This is the predicted complex of an antibody Fv, a paired VH and VL, with the divalent cation tolerance protein from Polynucleobacter. Everything here, structures and outcomes alike, was computed by a structure prediction model rather than measured, so real binding may differ. Residues are numbered sequentially along each chain as shown.

Target: MDSIYLLITTVASAEEAKNLAQKTVENGLAACAQVQATCHSVYKWQGKLESATEYPIHFKTNESKKCALFQFIKEQHSYDVPEIISLKLDDVDPMYATWLNAQLATK

Starting design: VH: EVQLVQSGAEVKKPGESLRISCKGSGYTFTNHNIEWVRQMPGKGLEWMGDIYPGPSSTNYSPSFQGHVTISADKSISTAYLQWSSLKASDTAMYYCARRNTFGRRSLAYWGQGTLVTVSS VL: DIVMTQTPLSLPVTPGEPASISCKSSQSLRLSGRNNDKLTWYLQKPGQSPQLLIYWASKRFSGVPDRFSGSGSGTDFTLKISRVEAEDVGVYYCQNSLQYPYTFGQGTKLEIK

Backbone model:
Amino acid sequence: MDSIYLLITTVASAEEAKNLAQKTVENGLAACAQVQATCHSVYKWQGKLESATEYPIHFKTNESKKCALFQFIKEQHSYDVPEIISLKLDDVDPMYATWLNAQLATK
Amino acid sequence: EVQLVQSGAEVKKPGESLRISCKGSGYTFTNHNIEWVRQMPGKGLEWMGDIYPGPSSTNYSPSFQGHVTISADKSISTAYLQWSSLKASDTAMYYCARRNTFGRRSLAYWGQGTLVTVSS
Amino acid sequence: DIVMTQTPLSLPVTPGEPASISCKSSQSLRLSGRNNDKLTWYLQKPGQSPQLLIYWASKRFSGVPDRFSGSGSGTDFTLKISRVEAEDVGVYYCQNSLQYPYTFGQGTKLEIK
């Protein structure tokens, strides 16, 4: 059974989020890409506490496509230091896993 | 290390088709965009579009959407710019370029250019 | 589309003197926090392909002499050459590197007078 992954990135605009989500699915790198509601991010940058509104994107993919998806997001991303992280999913509904793997079986 | 080598100059007539090429070397071809830039005689630079060669994912400037096709053959590390029907206004120098490492979106590596002349 | 406007379009300079080129964008090139502004500068010397000078508004690309500096933020950017040399002749372009289409400015032709 091919392992299934959740990849997460964040971007600065709704337009970028929609475009990235669409491209990853169209290109067979993710079975599903879900643009989330905005989040309020807090962090230190150059010694200062800063905040921003960001658009998280959740991608569902499998072991065979994970590395290609990661590299695609990295190349397309606009950030200096983009957040691109992955989680291996412990449990996935069998019908969803079957659908997901079928979407990714070509390309 | 990173090199982009373009195909040679072309002289064509209006209505003819043309495909010019850009061969990348010294890096993992499928992991980096190849971008195309037009420069009409005596004019400035114009961004035309790009391709991410792994899945062949493309973006086009609205000015060039439907006029050109950008493609790649990853088995030979080559990107292409193609016209199905050339116009005299397509006379220009065409550059391919690759971004700086990571998501900097600055064009650090440039091909030598391909001069396309379209005249009756 | 983000429109990039350069001034001046022609810049005659005496060798050894400073030069300054303005680039204005129709929209902000700033991303939210932890990012530099997405403005890029190139030089195209006569008969050559463009070469990268400055990325992220102010960062010199490897091998670019320190007489070149970039500054500005948001919509207003400046490229400065502290002391122009004969080899600096050519056309300078700014580019929107924030979002496609990644439009260029019209170019500024720097020439020795």
């Amino acid at each position: 059974m091919d392992s299934i992954y959740l990849l997460i990135t964040t971007v600065a605009s709704a337009e970028e989020a929609k475009n990235l989500a669409q491209k990853t699915v169209e290109n067979g790198l993710a079975a599903c890409a879900q643009v989330q509601a905005t989040c309020h991010s807090v962090y230190k940058w150059q010694g200062k506490l800063e905040s921003a509104t960001e658009y998280p994107i959740h991608f569902k993919t499998n072991e065979s496509k994970k590395c290609a998806l990661f590299q695609f997001i990295k190349e397309q991303h606009s950030y200096d230091v983009p957040e691109i992280i992955s989680l291996k999913l412990d449990d996935v509904d069998p019908m969803y896993a079957t659908w997901l793997n079928a979407q990714l079986a070509t390309k | 290390e990173v090199q982009l080598v373009q195909s040679g100059a072309e002289v064509k007539k209006p209505g003819e088709s043309l495909r010019i090429s850009c061969k990348g070397s010294g890096y993992t071809f499928t992991n980096h965009n190849i971008e195309w830039v037009r420069q009409m005689p005596g004019k400035g630079l114009e961004w035309m579009g790009d391709i991410y060669p792994g899945p062949s994912s493309t973006n086009y400037s609205p000015s060039f959407q439907g006029h050109v096709t950008i493609s790649a053959d990853k088995s030979i590390s080559t990107a292409y710019l193609q016209w199905s029907s050339l116009k005299a206004s397509d006379t220009a120098m065409y550059y391919c370029a690759r971004r700086n490492t990571f998501g900097r979106r600055s064009l650090a590596y440039w091909g030598q250019g391909t001069l396309v002349t379209v005249s009756s | 589309d983000i429109v990039m406007t350069q001034t001046p379009l022609s810049l005659p300079v005496t060798p050894g003197e400073p030069a300054s080129i303005s680039c204005k964008s129709s929209q902000s090139l700033r991303l939210s926090g932890r990012n530099n502004d997405k403005l890029t500068w190139y030089l195209q010397k006569p008969g050559q392909s463009p070469q990268l000078l400055i990325y992220w508004a102010s960062k010199r690309f490897s091998g670019v002499p320190d007489r070149f500096s970039g500054s500005g933020s948001g919509t207003d950017f400046t490229l400065k050459i502290s002391r122009v040399e004969a080899e600096d002749v050519g056309v300078y372009y700014c580019q929107n590197s924030l979002q496609y289409p990644y439009t260029f400015g019209q170019g500024t032709k720097l020439e020795i007078k």

In the starting model the two chains divided the surface between them. VH covered the target's helical face: N33 bonded with E75 and Q76, Y52 lay on F72 and E75, and S57, T58 and N59 reached N27 and K23. In CDR-H3, R99 and R105 bonded to the backbone of E75 and Q76, while F102 packed against K74. VL took the neighboring strands and the loop at S78, Y79 and D80. There R34 paired with E54 and lay over Y43 and W45, K38 paired with D80, and W56 packed against D80. This starting design was the first lead.

The first mutant was VH S57T/T58I with VL G33R. S57 had hydrogen-bonded to target N27, T58 had used its backbone to bond K23, and G33 had only grazed Y43 and E50. As a variant of the current lead, the triple mutant was predicted to be a much weaker binder, and the lead stayed. The model gave no dependable placement for the new residues, so the contacts could not say which mutation was at fault.

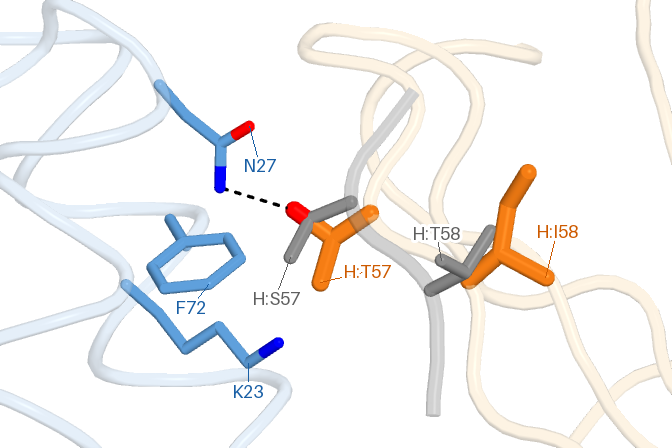
Close-up of VH S57T/T58I, with the old side chains in gray, the new ones in orange and target residues K23, N27 and F72 in blue. Only one of the repeated predictions is pictured each time, with dashes for its possible hydrogen bonds; the text counts only contacts that most of the models share.

Next came VH Y52S with VL S32I. Y52 had packed on target F72 and E75 and hydrogen-bonded to the F72 backbone; S32 had sat loosely near A12, A52 and T53. In this binder, the pair was predicted to reduce binding severely, and it was dropped. The modelled interface was again unreliable. Serine lacks the aromatic ring that had covered F72, which may have contributed, though S32I was not tested separately.

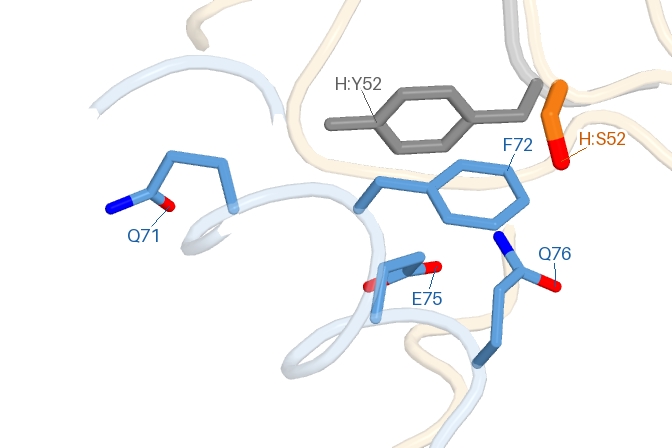
Close-up of VH Y52S, laid onto the earlier design's pose, with target residues Q71, F72, E75 and Q76.

VH Y52F/S57D returned to the same two CDR-H2 positions, where Y52 covered F72 and E75 and S57 bonded N27. The double mutant was predicted to improve affinity for the target, and it became the current lead. F52 kept the packing but lost the hydrogen bond to the F72 backbone. D57 held its bond to N27, packed on K23, N27 and F72, and formed a salt bridge with K23. The new charge pairing probably helped, even though VL N36 and K38 lost contacts with D80. The two mutations were not separated.

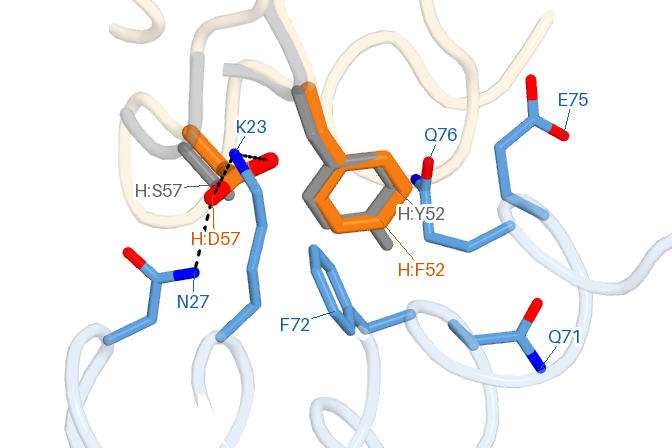
Close-up of VH Y52F/S57D, with target residues K23, N27, Q71, F72, E75 and Q76.

VH P55V was tried alone. P55 sat in CDR-H2 and packed only on target N27. Introduced into the current lead, it produced a predicted gain in binding and was carried forward. V55 touched N27, L29 and F72, so the likely benefit was broader nonpolar contact with L29 and F72.

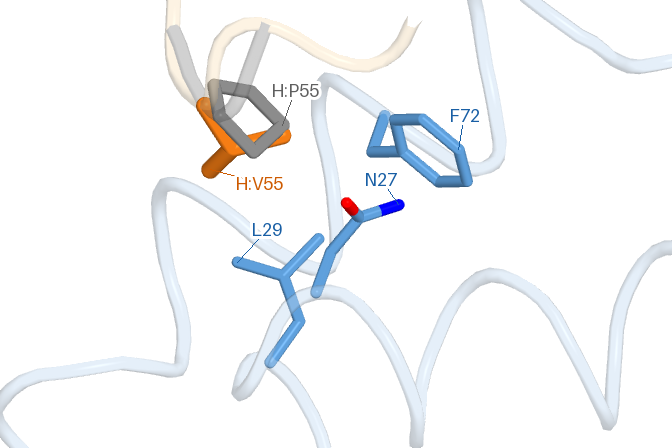
Close-up of VH P55V, with target residues N27, L29 and F72.

The next mutant combined VH H32R/G103S with VL G33A. H32 had sat near target E75 without a firm contact, G103 had lain close to D80, and the G33 backbone had bonded Y43. The sequence containing all three was predicted to bind the target more tightly, and it became the lead. R32 packed on E75 and formed a salt bridge with it, A33 packed on E50 while its backbone bonded W45, and S103 made no lasting contact. Opposite charges at R32 and E75 offered the clearest explanation, but the three changes were not isolated.

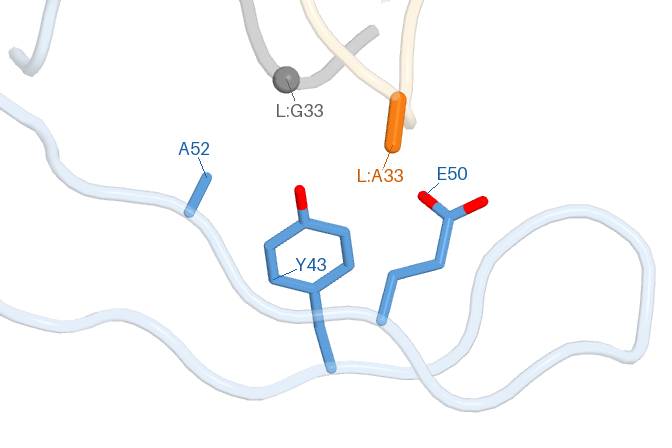
Close-up of VL G33A, with target residues Y43, E50 and A52.

VH R32H/N59Q with VL R34T followed. R32 held target E75, N59 hydrogen-bonded to K23, and R34 packed on Y43, W45 and Y79, bonded W45 through its backbone and paired with E54. The predicted call was a large reduction in binding, so the lead was unchanged. No trustworthy interface emerged. Histidine and threonine would both weaken or remove positive charge facing target acids, a plausible contributor, but the three effects could not be divided.

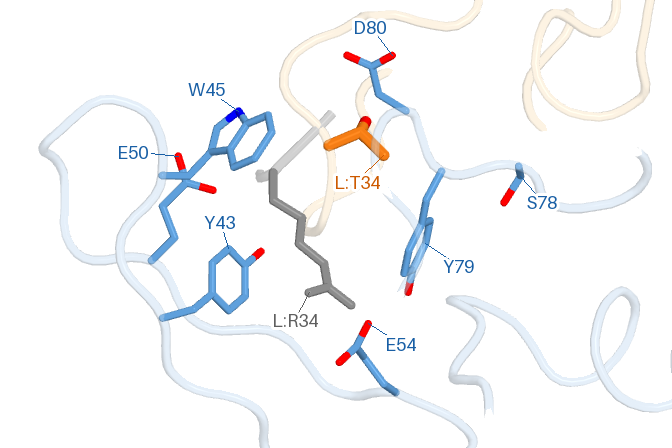
Close-up of VL R34T, with target residues Y43, W45, E50, E54, S78, Y79 and D80.

VH R99H was then paired with VL R34D. R99 hydrogen-bonded to the backbone of target E75, and R34 made the contacts just described. As a variant of the current lead, this mutant was predicted to be a weaker binder, and it was set aside. H99 packed on E75 and bonded it. D34 packed on Y79 and bonded the D80 backbone, but lost E54 and placed its negative charge near that of D80. That reversal of charge was a likely liability; the share due to R99H remained unknown.

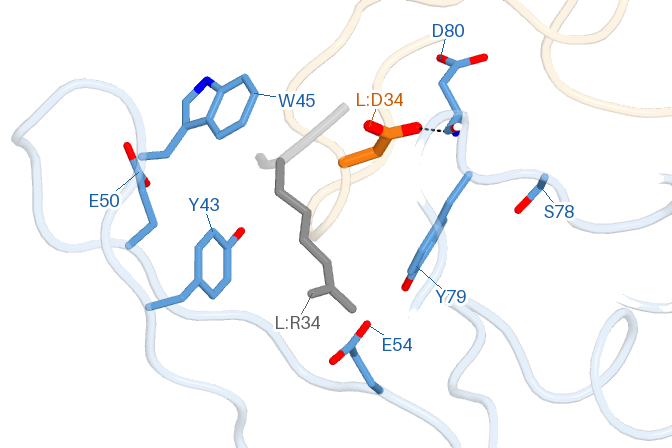
Close-up of VL R34D, with target residues Y43, W45, E50, E54, S78, Y79 and D80.

VL A33R/W56K changed two light-chain positions. A33 packed on target E50 and used its backbone to bond W45; W56 packed on D80 and hydrogen-bonded to it. In this binder, the pair was predicted to leave binding about the same, and the lead was kept. K56 gained a salt bridge with D80, while R33 made only loose contact with E50 and the neighboring R34 lost its pairing with E54. The gained and lost charge contacts may have roughly offset each other.

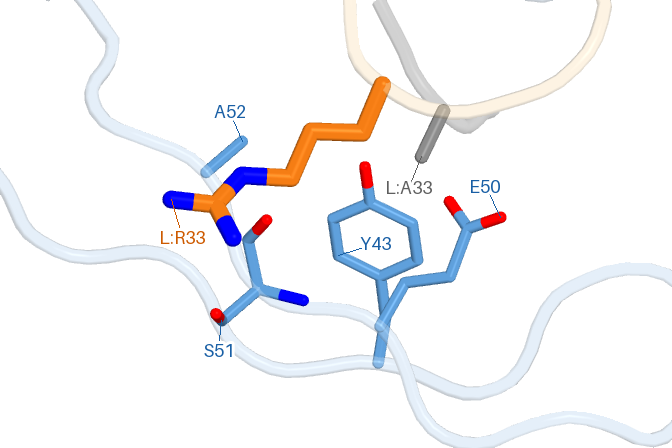
Close-up of VL A33R, with target residues Y43, E50, S51 and A52.

The next mutant, VH N33K/D57E/R104K, touched three positions. N33 packed on target E75, bonded it through its backbone and hydrogen-bonded to Q76. D57 paired with K23 and bonded N27. R104 packed on K74 and bonded its backbone, despite their like charges. The combination was predicted to weaken affinity greatly and was rejected. K33 kept the contacts of N33, E57 kept the salt bridge but not the N27 hydrogen bond, and K104 lost its steady contacts. These losses may have mattered, but they did not fully account for so large a drop.

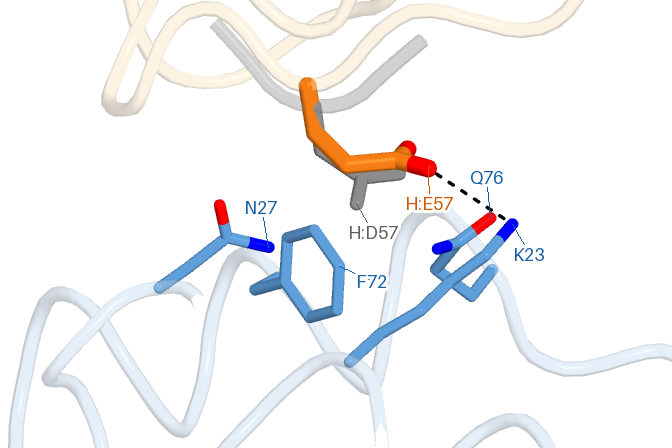
Close-up of VH D57E, with target residues K23, N27, F72 and Q76.

VH N33Y tested that CDR-H1 position alone, starting from the same N33 contacts with target E75 and Q76. Introduced into the current lead, it produced a large predicted loss in binding, and N33 was retained. Y33 still packed on E75 and hydrogen-bonded to Q76, but the backbone bond to E75 disappeared, as did R32's packing on E75 and T58's bond to K23. The larger side chain probably fitted this spot poorly.

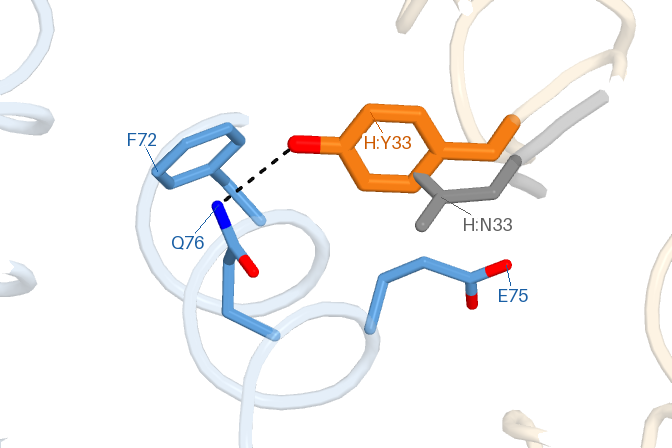
Close-up of VH N33Y, with target residues F72, E75 and Q76.

VH N33G took the same residue in the opposite direction, removing its side chain. The mutant was predicted to bind the target far more loosely, and the lead stood. G33 kept the backbone bond to E75 but lost the packing there and the hydrogen bond to Q76; R32 also lost its salt bridge with E75. Without a polar side chain, glycine could not replace what asparagine had supplied.

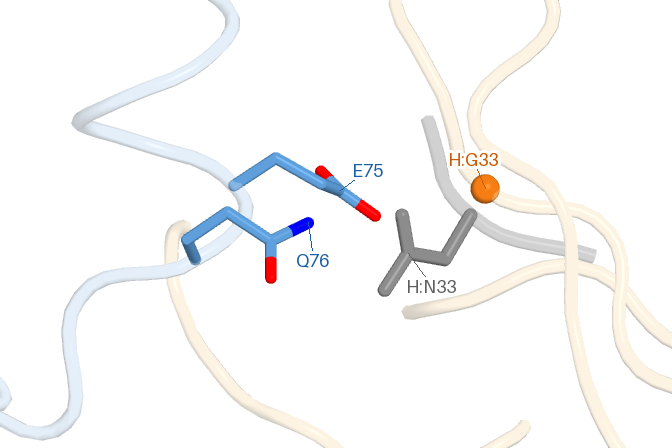
Close-up of VH N33G, with target residues E75 and Q76.

VH R104K with VL L31V/N36R came next. R104 contacted target K74, L31 packed on A12, S78 and Y79, and N36 bonded D80 through both backbone and side chain. The predicted call was a severe reduction in binding, and none of the three was adopted. The model could not settle the new interface, so the contacts left the cause open.

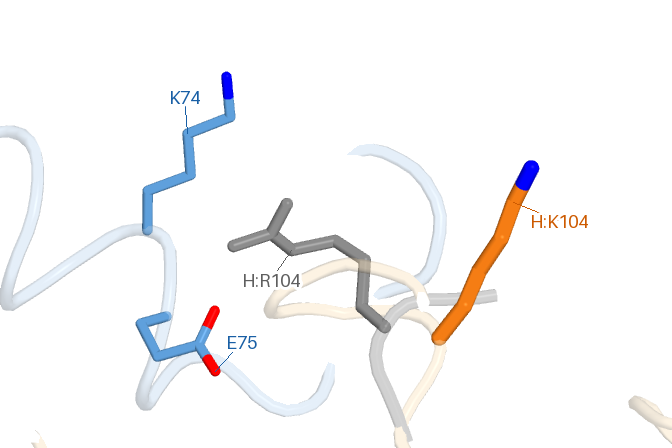
Close-up of VH R104K, laid onto the earlier design's pose, with target residues K74 and E75.

VH V55Y/R99H with VL N35G was the next combination. V55 packed on target N27, L29 and F72, R99 bonded the E75 backbone, and N35 packed on Y79 and D80 and bonded the D80 backbone. As a variant of the current lead, the triple mutant was predicted to be a weaker binder and was not kept. Y55 exchanged F72 for A68, H99 again bonded and packed on E75, and G35 kept only a backbone bond, now to W45. Losing the N35 side chain was one probable cost among three changes.

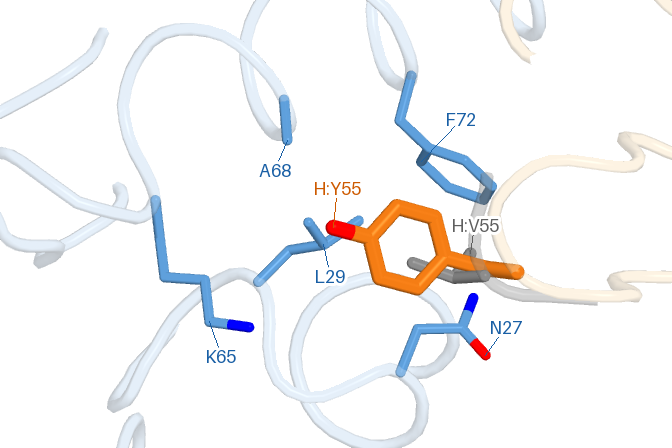
Close-up of VH V55Y, with target residues N27, L29, K65, A68 and F72.

VH D57Q/R105S was combined with VL L31Y. D57 paired with target K23 and bonded N27, R105 packed on S78 and bonded the backbones of Q76 and H77, and L31 lay on A12, S78 and Y79. In this binder, the set was predicted to reduce binding, so it was discarded. Y31 added contacts with E16, but Q57 lost the salt bridge and S105 touched nothing steadily. Two charged side chains had been replaced by neutral ones, which may have outweighed the tyrosine's gains.

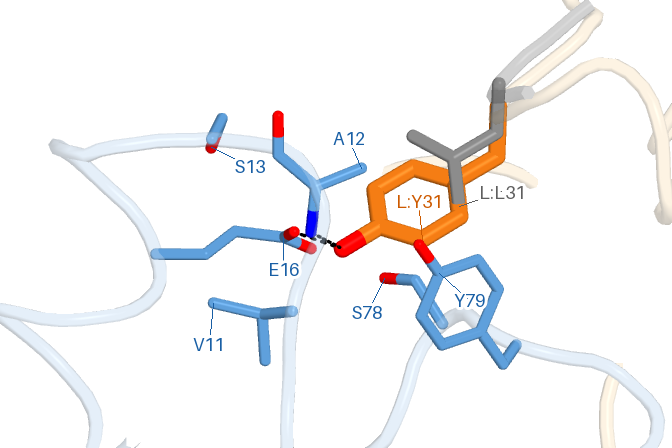
Close-up of VL L31Y, with target residues V11, A12, S13, E16, S78 and Y79.

VH N31Q/N33Q with VL R34V altered three contact residues. N31 packed on target Q71, N33 held E75 and Q76, and R34 paired with E54 while covering Y43, W45 and Y79. The mutant was predicted to weaken affinity for the target greatly, and the lead remained in place. Its interface was too uncertain to interpret contact by contact. Valine cannot form the salt bridge with E54, a likely part of the loss, but the glutamines may also have contributed.

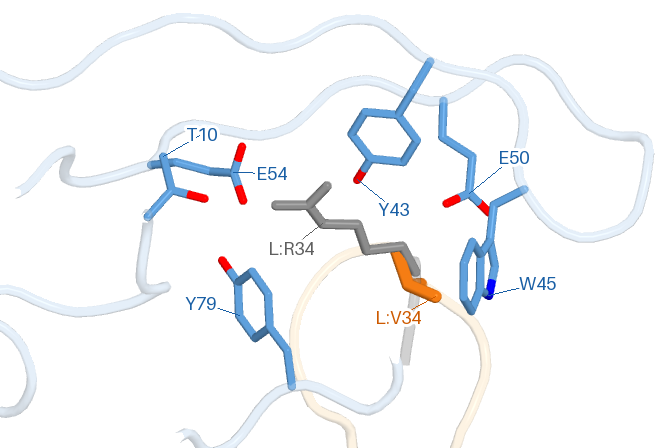
Close-up of VL R34V, laid onto the earlier design's pose, with target residues T10, Y43, W45, E50, E54 and Y79.

VL R34N isolated the light-chain arginine, whose contacts with target Y43, W45, Y79 and E54 were those already described. Introduced into the current lead, it produced a predicted loss in binding and was not carried forward. N34 kept its packing on Y43 and W45 and its backbone bond to W45, but lost Y79 and the salt bridge with E54. The shorter, neutral side chain probably could not make up for the arginine.

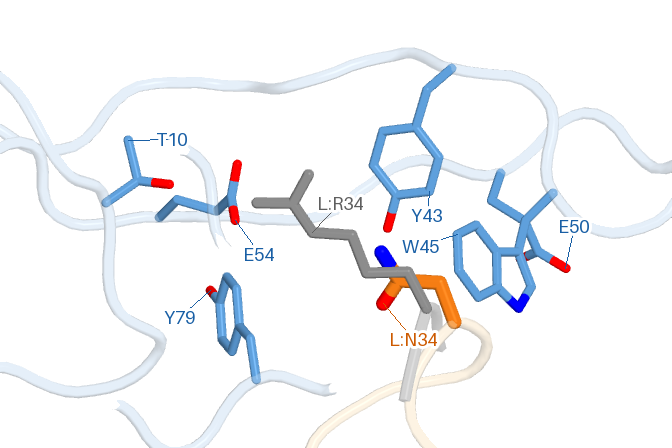
Close-up of VL R34N, with target residues T10, Y43, W45, E50, E54 and Y79.

The best design overall was therefore the lead established by VH H32R/G103S with VL G33A, which also carried VH Y52F, S57D and P55V. It was predicted to bind far better than the starting design.

Final design: VH: EVQLVQSGAEVKKPGESLRISCKGSGYTFTNRNIEWVRQMPGKGLEWMGDIFPGVSDTNYSPSFQGHVTISADKSISTAYLQWSSLKASDTAMYYCARRNTFSRRSLAYWGQGTLVTVSS VL: DIVMTQTPLSLPVTPGEPASISCKSSQSLRLSARNNDKLTWYLQKPGQSPQLLIYWASKRFSGVPDRFSGSGSGTDFTLKISRVEAEDVGVYYCQNSLQYPYTFGQGTKLEIK

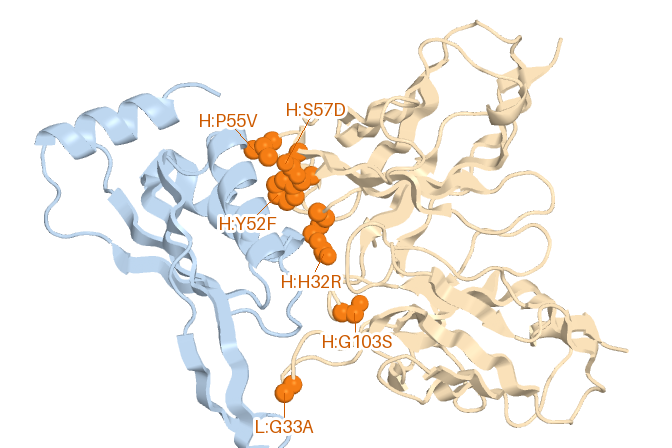
The whole final complex, with the target in pale blue, the binder in pale orange and the side chains that differ from the start shown as orange spheres.

Taken together, the predictions favor a binder that matches this target's charges while covering its exposed nonpolar patches. In VH, position 33 gave the firmest lesson: asparagine was preferred, since tyrosine and glycine each failed badly on their own. Position 55 favored a compact nonpolar residue; valine alone improved on proline, while tyrosine appeared only in a weaker combination. An aromatic residue at 52 suited F72, and an acid at 57 suited K23. Aspartate looked the safest choice there, though the alternatives were always tested in company. Arginine at 32 likewise seemed well matched to E75, with the same doubt.

In VL, the predictions favored arginine at 34, facing E54 beside Y43 and W45. Asparagine there was worse by itself, and aspartate, threonine and valine all sat in weaker combinations. The salt bridge was not an absolute requirement, however, because A33R/W56K lost it without a clear net penalty. That mutant also suggested that position 56 might accept either tryptophan or lysine against D80.

The main things to avoid were a bulky or missing side chain at VH 33, and loss of positive charge at VL 34. The evidence was less certain for VH 99, 104 and 105 and for VL 31, 35 and 36, where every mutation came with others. Keeping the residues of the final design there was the cautious choice.